Side-chain preferences of a minibinder against OsmC from Herpetosiphon

The target is the osmotically inducible protein OsmC from Herpetosiphon, or possibly a single domain of it, and the binder is a helical miniprotein of 83 residues.

Target sequence: MRIFVTQANQLDLIFDAQAFGYPADLNPVQLQAAALVGCTAAVMERYAETAELDLTSTRLSIRWSFGSEPRRIDHYAIEVSLPTALTEARQAAVLRAAQHCTVHATLEHPPLIEIRQV

Starting binder sequence: NPNEPLSPRLLQFVAEEKEIIAELGREKPLAKVAEMLPEIVDDTVLEAKFLGEMNGEPFSEAELEALRERVRAYSAEWLRENQ

Computed backbone of the complex, before any changes:
């Protein structure tokens, strides 16, 4: 299996005789978590640019768990360690901004998924 | 008059600032909340600026200043009512 970025908003995947491999040795569930935490971090950086905050030494970790019926991720936990130089008010503001990522919004408002033959 | 018109898109930030202050008032001594309020006002305006830019519909400086005036007035009113 091979995956190609063909446009800014399009990926193509081709089945072939080669072994199925995932980018960066991550499985699809890990890739989805990486997209969520990466988007969260990117939003935090954009807010920090606007608010003129230094987020050096910030760490994020993400954990997840599965629910049933259907088996799916039903809980994400993102833990954020912010620099102690930020005041409590500033830390809270960064965390509120972190909620505004597109991947977060997509998970809270699931898109229509269509699979069709061409 | 604290009812000066705001762009409808900004009203959510007024509501959010009110909720933040109410939560702080339940968790912290009044003197500590009073100390934090100038930062809360600044943060509210910065969040509006950030979200407008991220959504491709930036607020004007005049709109952000109107928001600042509204949330600053509310913060002052909240302090008077909770002493």
């Amino acid at each position: 299996m091979r995956i190609f970025v063909t446009q800014a908003n399009q990926l193509d995947l081709i089945f072939d005789a080669q072994a199925f491999g995932y980018p960066a040795d991550l499985n699809p569930v890990q890739l989805q978590a990486a997209a969520l935490v990466g988007c969260t971090a990117a939003v935090m950086e954009r807010y920090a640019e606007t608010a003129e905050l230094d987020l050096t030494s910030t760490r994020l970790s993400i954990r997840w768990s599965f629910g049933s019926e259907p088996r799916r991720i039903d809980h994400y936990a993102i833990e954020v360690s912010l620099p102690t130089a930020l005041t409590e008010a500033r830390q809270a503001a960064v965390l509120r901004a972190a909620q505004h990522c597109t991947v977060h919004a997509t998970l809270e408002h699931p898109p229509l998924i269509e699979i069709r033959q061409v | 008059n604290p009812n000066e018109p705001l762009s409808p898109r900004l009203l959510q930030f007024v509501a959010e600032e009110k909720e933040i202050i109410a939560e702080l008032g339940r968790e912290k001594p009044l003197a500590k909340v009073a100390e934090m309020l100038p930062e809360i006002v600044d943060d509210t305006v910065l969040e509006a600026k950030f979200l407008g830019e991220m959504n491709g519909e930036p607020f004007s400086e005049a709109e952000l200043e109107a928001l600042r005036e509204r949330v600053r007035a509310y913060s002052a009113e909240w302090l008077r009512e909770n002493q």

The site is almost entirely helical. One stretch of the target contributes Val43, Arg46, Tyr47, Thr50 and Ala51, while another contributes the loop residue Thr87, followed by Glu88, Ala89, Arg90, Ala93, Arg96, Ala97 and His100. The binder meets this surface mainly through its second helix, from Glu39 to Met54. All structures here are predicted, and every change in binding is a computational model's judgement of those structures, not a measurement. Each trial makes one edit to the working design, the best design up to that point.

The first trial assesses E47W, and the binder is predicted to underperform the starting design. The binder's Glu47, in the second helix, lies against the target's Tyr47 and forms a salt bridge with Arg96. Tryptophan gives up the salt bridge but covers Tyr47, Arg96, Ala97 and His100. Elsewhere, the binder's Ile20 leaves Arg96, its Phe50 leaves Ala97, and its Glu39 loses a backbone hydrogen bond with Arg90. The bulky indole may win its contacts at its neighbours' expense. The edit is not kept.

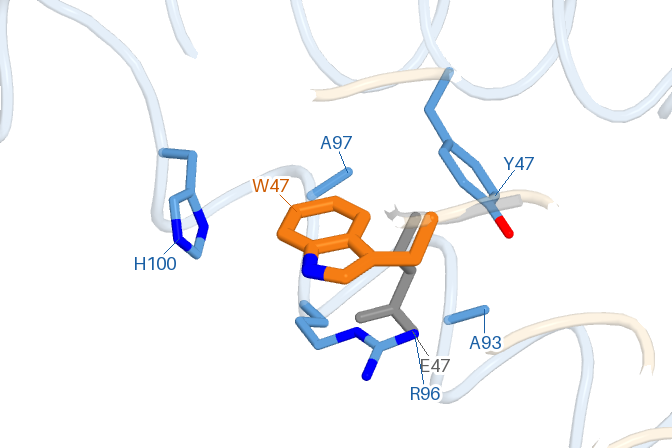
E47W, with the old side chain in gray, the new one in orange, and the target's Tyr47, Ala93, Arg96, Ala97 and His100 in blue. Each close-up shows one of several predicted models, with close polar atoms joined by dashes; the text counts only contacts that most of the models share.

The Q83S variant's predicted grip on the target is no tighter or looser than before. Gln83 ends the binder chain, and neither it nor the smaller serine makes a lasting contact with the target, so there is presumably little to gain or lose. Glutamine stays.

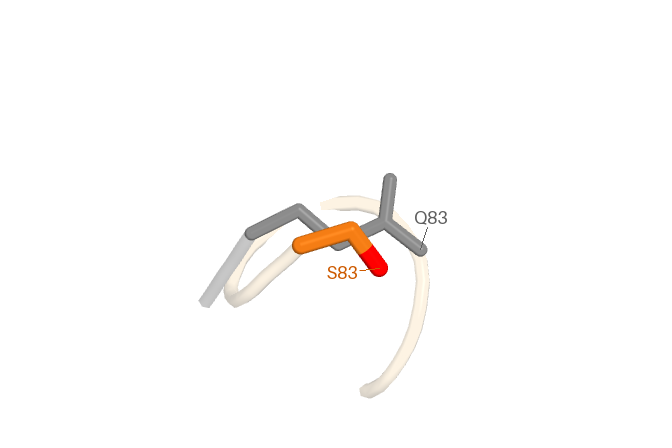
Q83S, with no target residue near enough to be drawn.

In silico, F50W should lower affinity for the target. The binder's Phe50, in the second helix, nestles among the target's Val43, Arg46, Tyr47, Thr50 and Ala97. Tryptophan retains most of these partners but exchanges Arg46 for His100. Since both side chains are aromatic, the likely difficulty is shape, with the larger double ring sitting less comfortably in this space. Phenylalanine is retained.

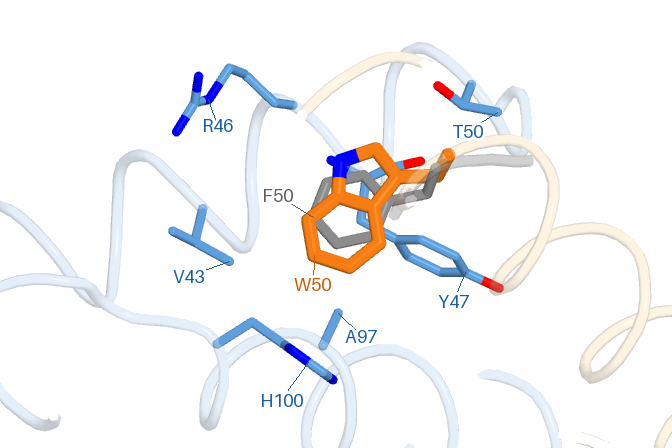
F50W among the target's Val43, Arg46, Tyr47, Thr50, Ala97 and His100.

If S75A goes ahead, the working design is expected to be matched as a binder of the target. Ser75 lies in the binder's third helix, and neither residue engages the target steadily. Alanine generally suits helices, but that brings no evident benefit to the interface, and the edit is set aside.

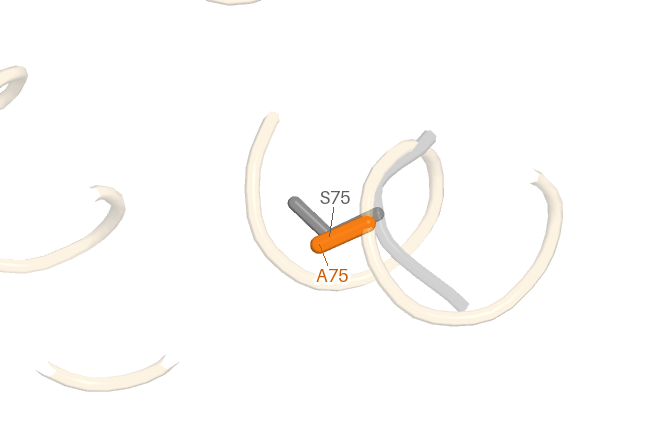
S75A, with no target residue within drawing distance.

Predicted binding after E39A is worse than that of the working design. The binder's Glu39, toward the start of the second helix, hydrogen-bonds to the target's Thr87, rests against Thr87, Ala89 and Arg90, and has a backbone hydrogen bond with Arg90. Alanine only grazes Ala89 and Arg90. Both the reach and the carboxylate of glutamate probably matter, although this edit cannot separate them. Glu39 remains.

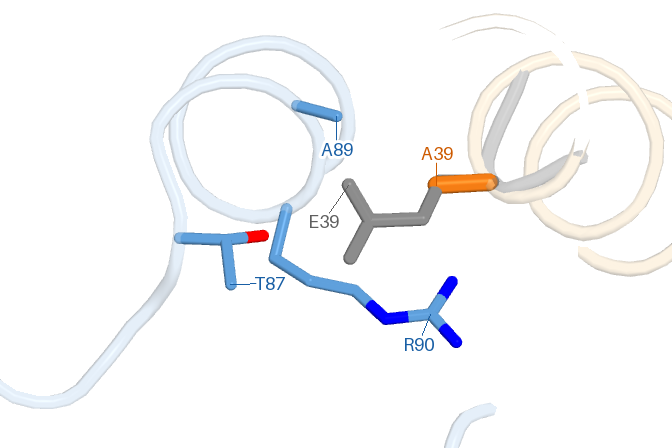
E39A beside the target's Thr87, Ala89 and Arg90.

With F50A, the binder is predicted to underperform the working design by a wide margin. Removing the ring takes away the group that lay among the target's Val43, Arg46, Tyr47, Thr50 and Ala97, and the binder can no longer be placed on the target with confidence. No new contacts can be described, but the result suggests that Phe50 anchors the complex. The edit is discarded.

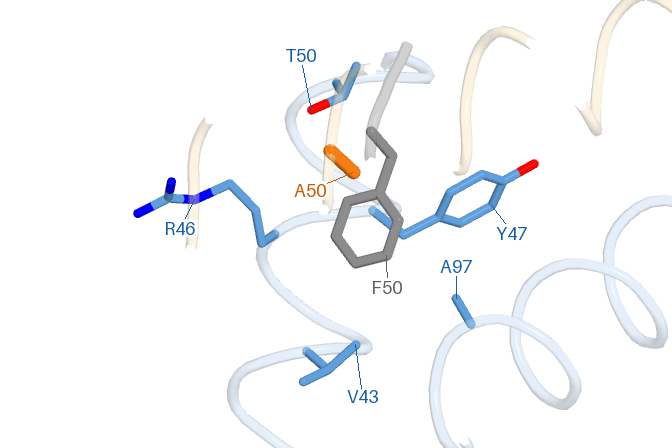
F50A with the target's Val43, Arg46, Tyr47, Thr50 and Ala97.

The M54W variant's modelled grip is much the same as before. The binder's Met54, at the far end of the second helix, touches the target's Arg46 and His100. Tryptophan lies against Val43 and Arg46 and hydrogen-bonds to the backbone of His100. There appears to be room for a large ring here, but the new hydrogen bond yields no net gain, and methionine stays.

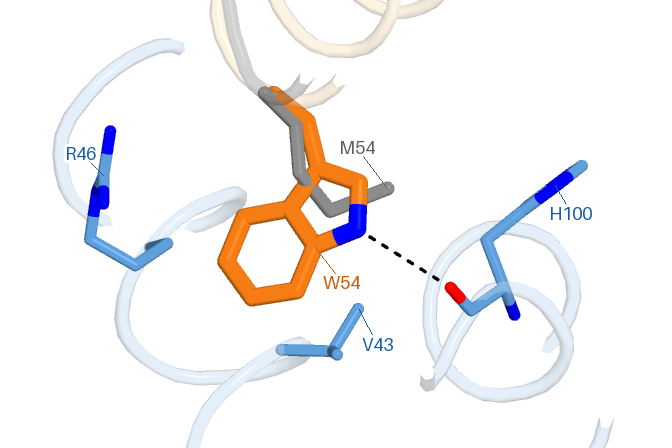
M54W near the target's Val43, Arg46 and His100.

In silico, D43I should raise affinity for the target. The binder's Asp43, in the second helix, contacts the target's Arg90 and Ala93 and forms a salt bridge with Arg90. Isoleucine instead sits against Ala89 and Arg90. The binder's Glu39 loses its backbone hydrogen bond with Arg90, and its Glu47 parts from the target's Tyr47. A branched hydrocarbon plausibly suits the methyl group of Ala89 and the aliphatic stem of Arg90, while the arginine's charge is still met by the binder's Glu39 and Asp42, both of which form salt bridges with it in this variant. D43I is carried forward into the working design.

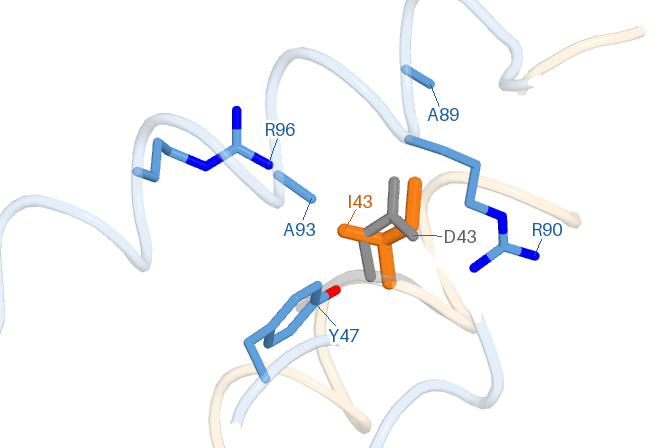
D43I with the target's Tyr47, Ala89, Arg90, Ala93 and Arg96.

If M54L is made, the updated working design is predicted to be equalled as a binder. The binder's Met54 now touches only the target's Arg46, and leucine does the same. Together with the tryptophan result, this suggests a position that accepts hydrophobic side chains of quite different shapes. The edit is not adopted.

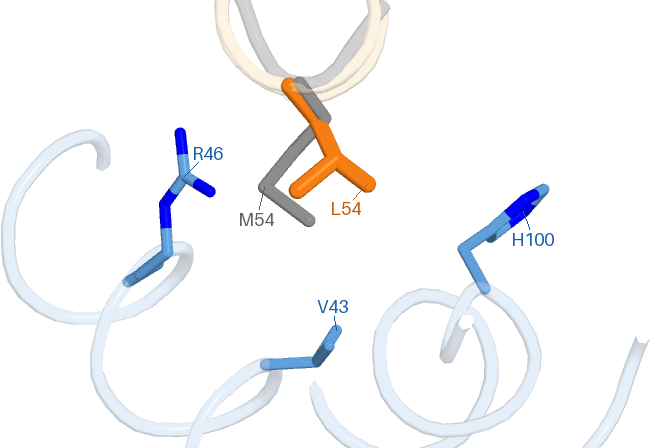
M54L near the target's Val43, Arg46 and His100.

Computed binding after F50M is far worse than that of the working design. The binder's Phe50 at this stage contacts the target's Arg46, Tyr47 and Ala97, and methionine keeps these while adding Thr50. The binder's Met54 gains contact with Val43, and its Glu53 loses a hydrogen bond to Thr50. These shifts hardly account for so large a drop. It may be that a flexible chain can touch the same residues without filling the space as a flat, rigid phenyl ring does. Phe50 is kept.

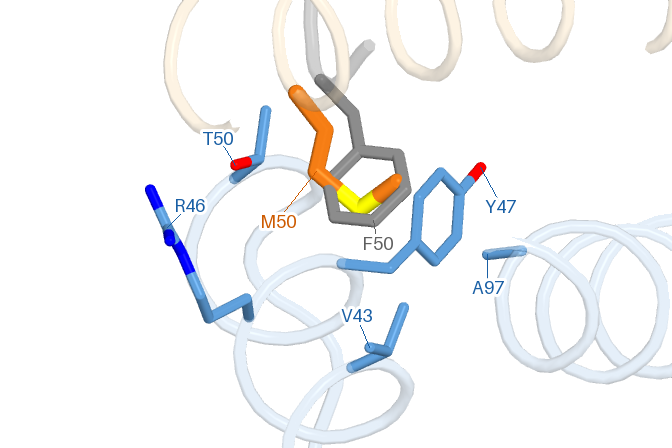
F50M among the target's Val43, Arg46, Tyr47, Thr50 and Ala97.

When I43M is assessed, the binder is predicted to fall short of the working design. Methionine keeps isoleucine's contact with the target's Arg90 but trades Ala89 for Ala93. The binder's Asp42 loses its salt bridge with Arg90 and its Glu53 the hydrogen bond to Thr50, while its Met54 gains Val43. Hydrophobicity alone thus seems insufficient at position 43, and the compact shape of isoleucine may be what counts. Isoleucine stays.

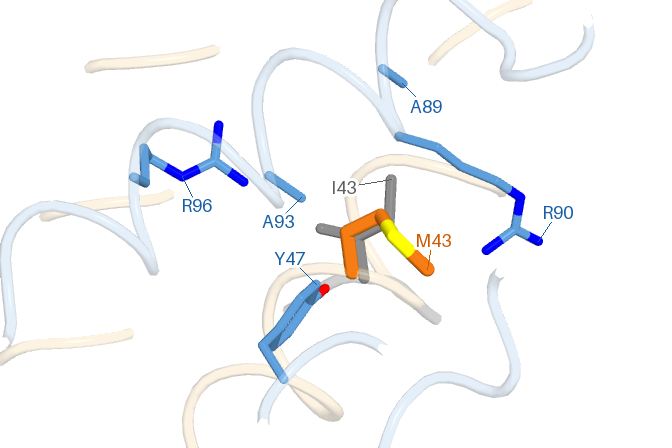
I43M with the target's Tyr47, Ala89, Arg90, Ala93 and Arg96.

The I43E variant's grip is predicted to be looser than the working design's. Glutamate forms a salt bridge with the target's Arg90, hydrogen-bonds to Tyr47 and touches Ala93, but leaves Ala89. The binder's Met36 and Leu46 pick up contacts with the target's Glu88 and Tyr47, respectively. However, the binder's Glu39 and Asp42 both lose their salt bridges with Arg90, and Glu39 no longer rests on it, so the new acid appears to compete with those already present. Like aspartate and methionine, it contacts Ala93 rather than Ala89. The edit is dropped.

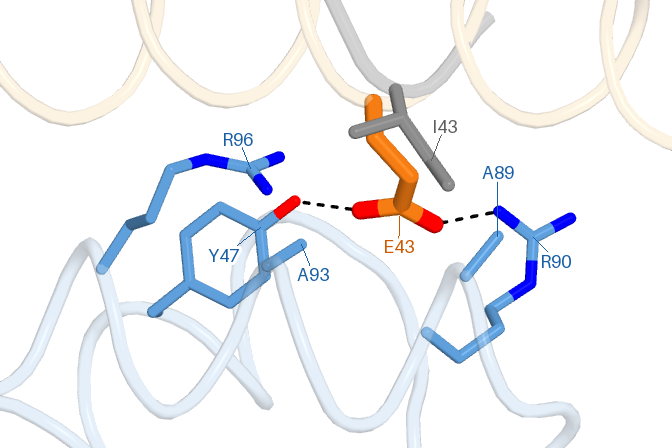
I43E with the target's Tyr47, Ala89, Arg90, Ala93 and Arg96.

In silico, M36K should weaken binding. The binder's Met36, early in the second helix, only brushes the target's Ala89, and lysine has no lasting contact at all. So small a difference does not explain the result, though a positive charge may be unwelcome near the end of the site that holds Arg90. Met36 is retained.

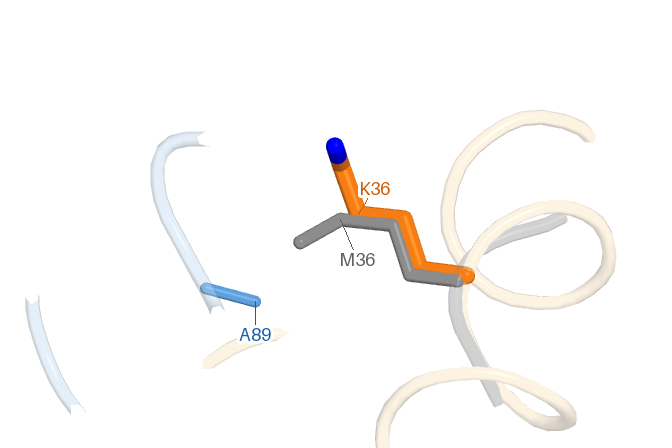
M36K near the target's Ala89.

If F50A is applied again, now with Ile43 present, the working design is expected to remain by far the better binder. The ring's contacts with the target's Arg46, Tyr47 and Ala97 are removed, and once more no reliable placement of the binder emerges. The gain at position 43 does not make up for the missing ring, and the edit is discarded.

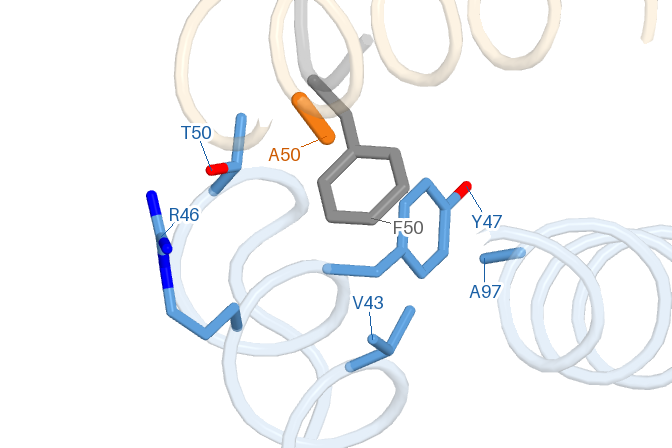
F50A in the design carrying Ile43, with the target's Val43, Arg46, Tyr47, Thr50 and Ala97.

Modelled binding after L46F is far worse than that of the working design. The binder's Leu46, midway along the second helix, rests on the target's Ala51. Phenylalanine finds no additional partner, and the binder's Glu53 loses its hydrogen bond to Thr50. The contacts do not explain the size of the penalty, but the larger ring may keep the helix from settling closely against the target. Leucine stays.

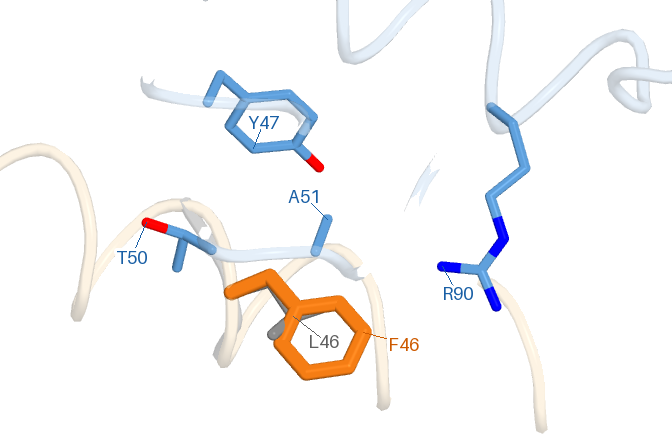
L46F with the target's Tyr47, Thr50, Ala51 and Arg90.

Assessed with L51A, the binder is predicted to perform like the working design. The binder's Leu51, in the second helix, touches the target's His100, whereas alanine has no steady partner. That contact therefore seems to contribute little. With nothing gained, Leu51 is left in place.

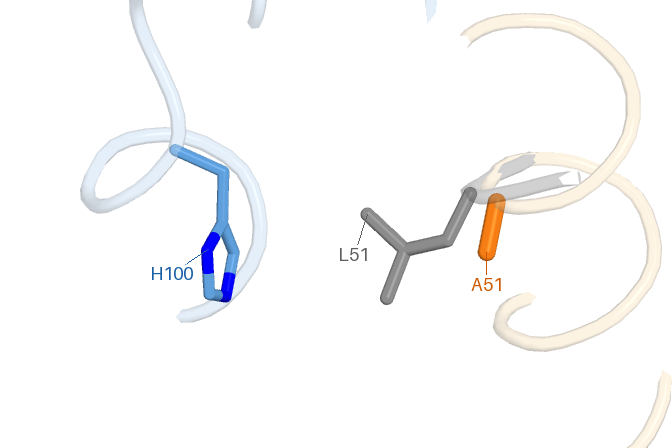
L51A near the target's His100.

The E47F variant's predicted grip is tighter than before. The binder's Glu47 now offers only its salt bridge with the target's Arg96, whereas phenylalanine lies against Tyr47, Arg96, Ala97 and His100, a surface of rings, a methyl group and an arginine side chain that suits an aromatic partner. Tryptophan reached the same residues but cost contacts elsewhere, which phenylalanine does not. The smaller ring probably fits without crowding its neighbours, although tryptophan was tried with Asp43 still present, so size may not be the only difference. E47F is carried forward.

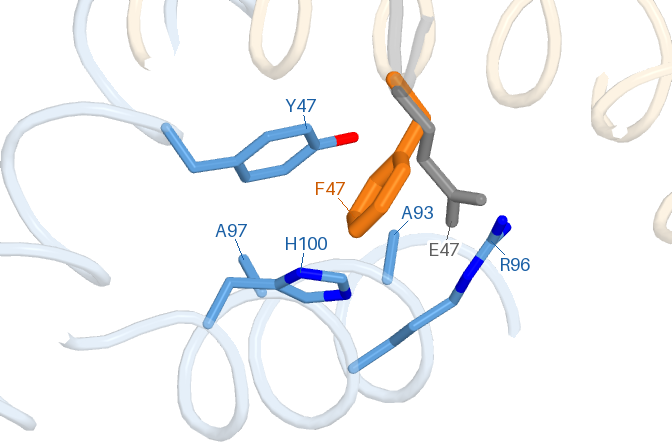
E47F with the target's Tyr47, Ala93, Arg96, Ala97 and His100.

The best design overall combines D43I and E47F. It is predicted to bind far better than the starting design, and its interface is modelled with confidence.

Final binder sequence: NPNEPLSPRLLQFVAEEKEIIAELGREKPLAKVAEMLPEIVDITVLFAKFLGEMNGEPFSEAELEALRERVRAYSAEWLRENQ

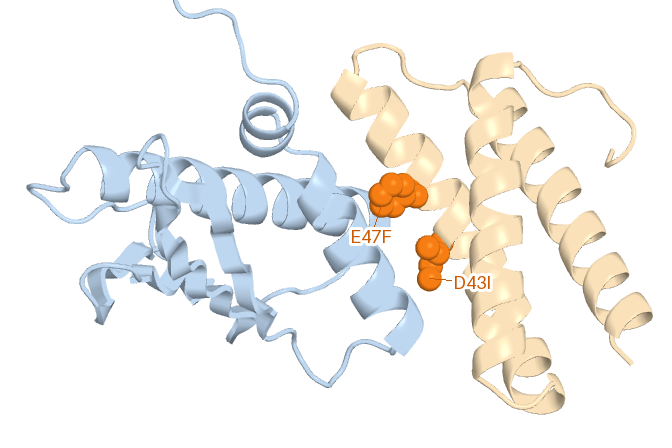
The whole final complex, with the target in pale blue, the binder in pale orange, and the side chains that differ from the start as orange spheres.

Against this target, the predictions favor a helix with a closely fitted hydrophobic face. The binder's Phe50 is the apparent anchor, among the target's Val43, Arg46, Tyr47, Thr50 and Ala97, with Phe47 alongside covering Tyr47, Arg96, Ala97 and His100. Position 43 does best with compact, branched isoleucine against Ala89 and Arg90, and position 46 with leucine over Ala51. Positions 51 and 54 tolerate the changes tried, as do positions 75 and 83 away from the interface.

The favored design keeps its charged groups around this core. The binder's Glu39 engages the target's Thr87 and, together with Asp42, pairs with Arg90. In the final model the binder's Glu16 also pairs with Arg96, its Lys28 with Glu88, and its Glu53 hydrogen-bonds to Arg46 and Thr50, although no edit tests Asp42 or these residues directly. The predictions argue against alanine, methionine or tryptophan at position 50, phenylalanine at 46, an acid or methionine at 43, alanine at 39, lysine at 36 and, less firmly, tryptophan at 47. Within the core, they favor a side chain whose shape fits over one that merely adds bulk or a salt bridge.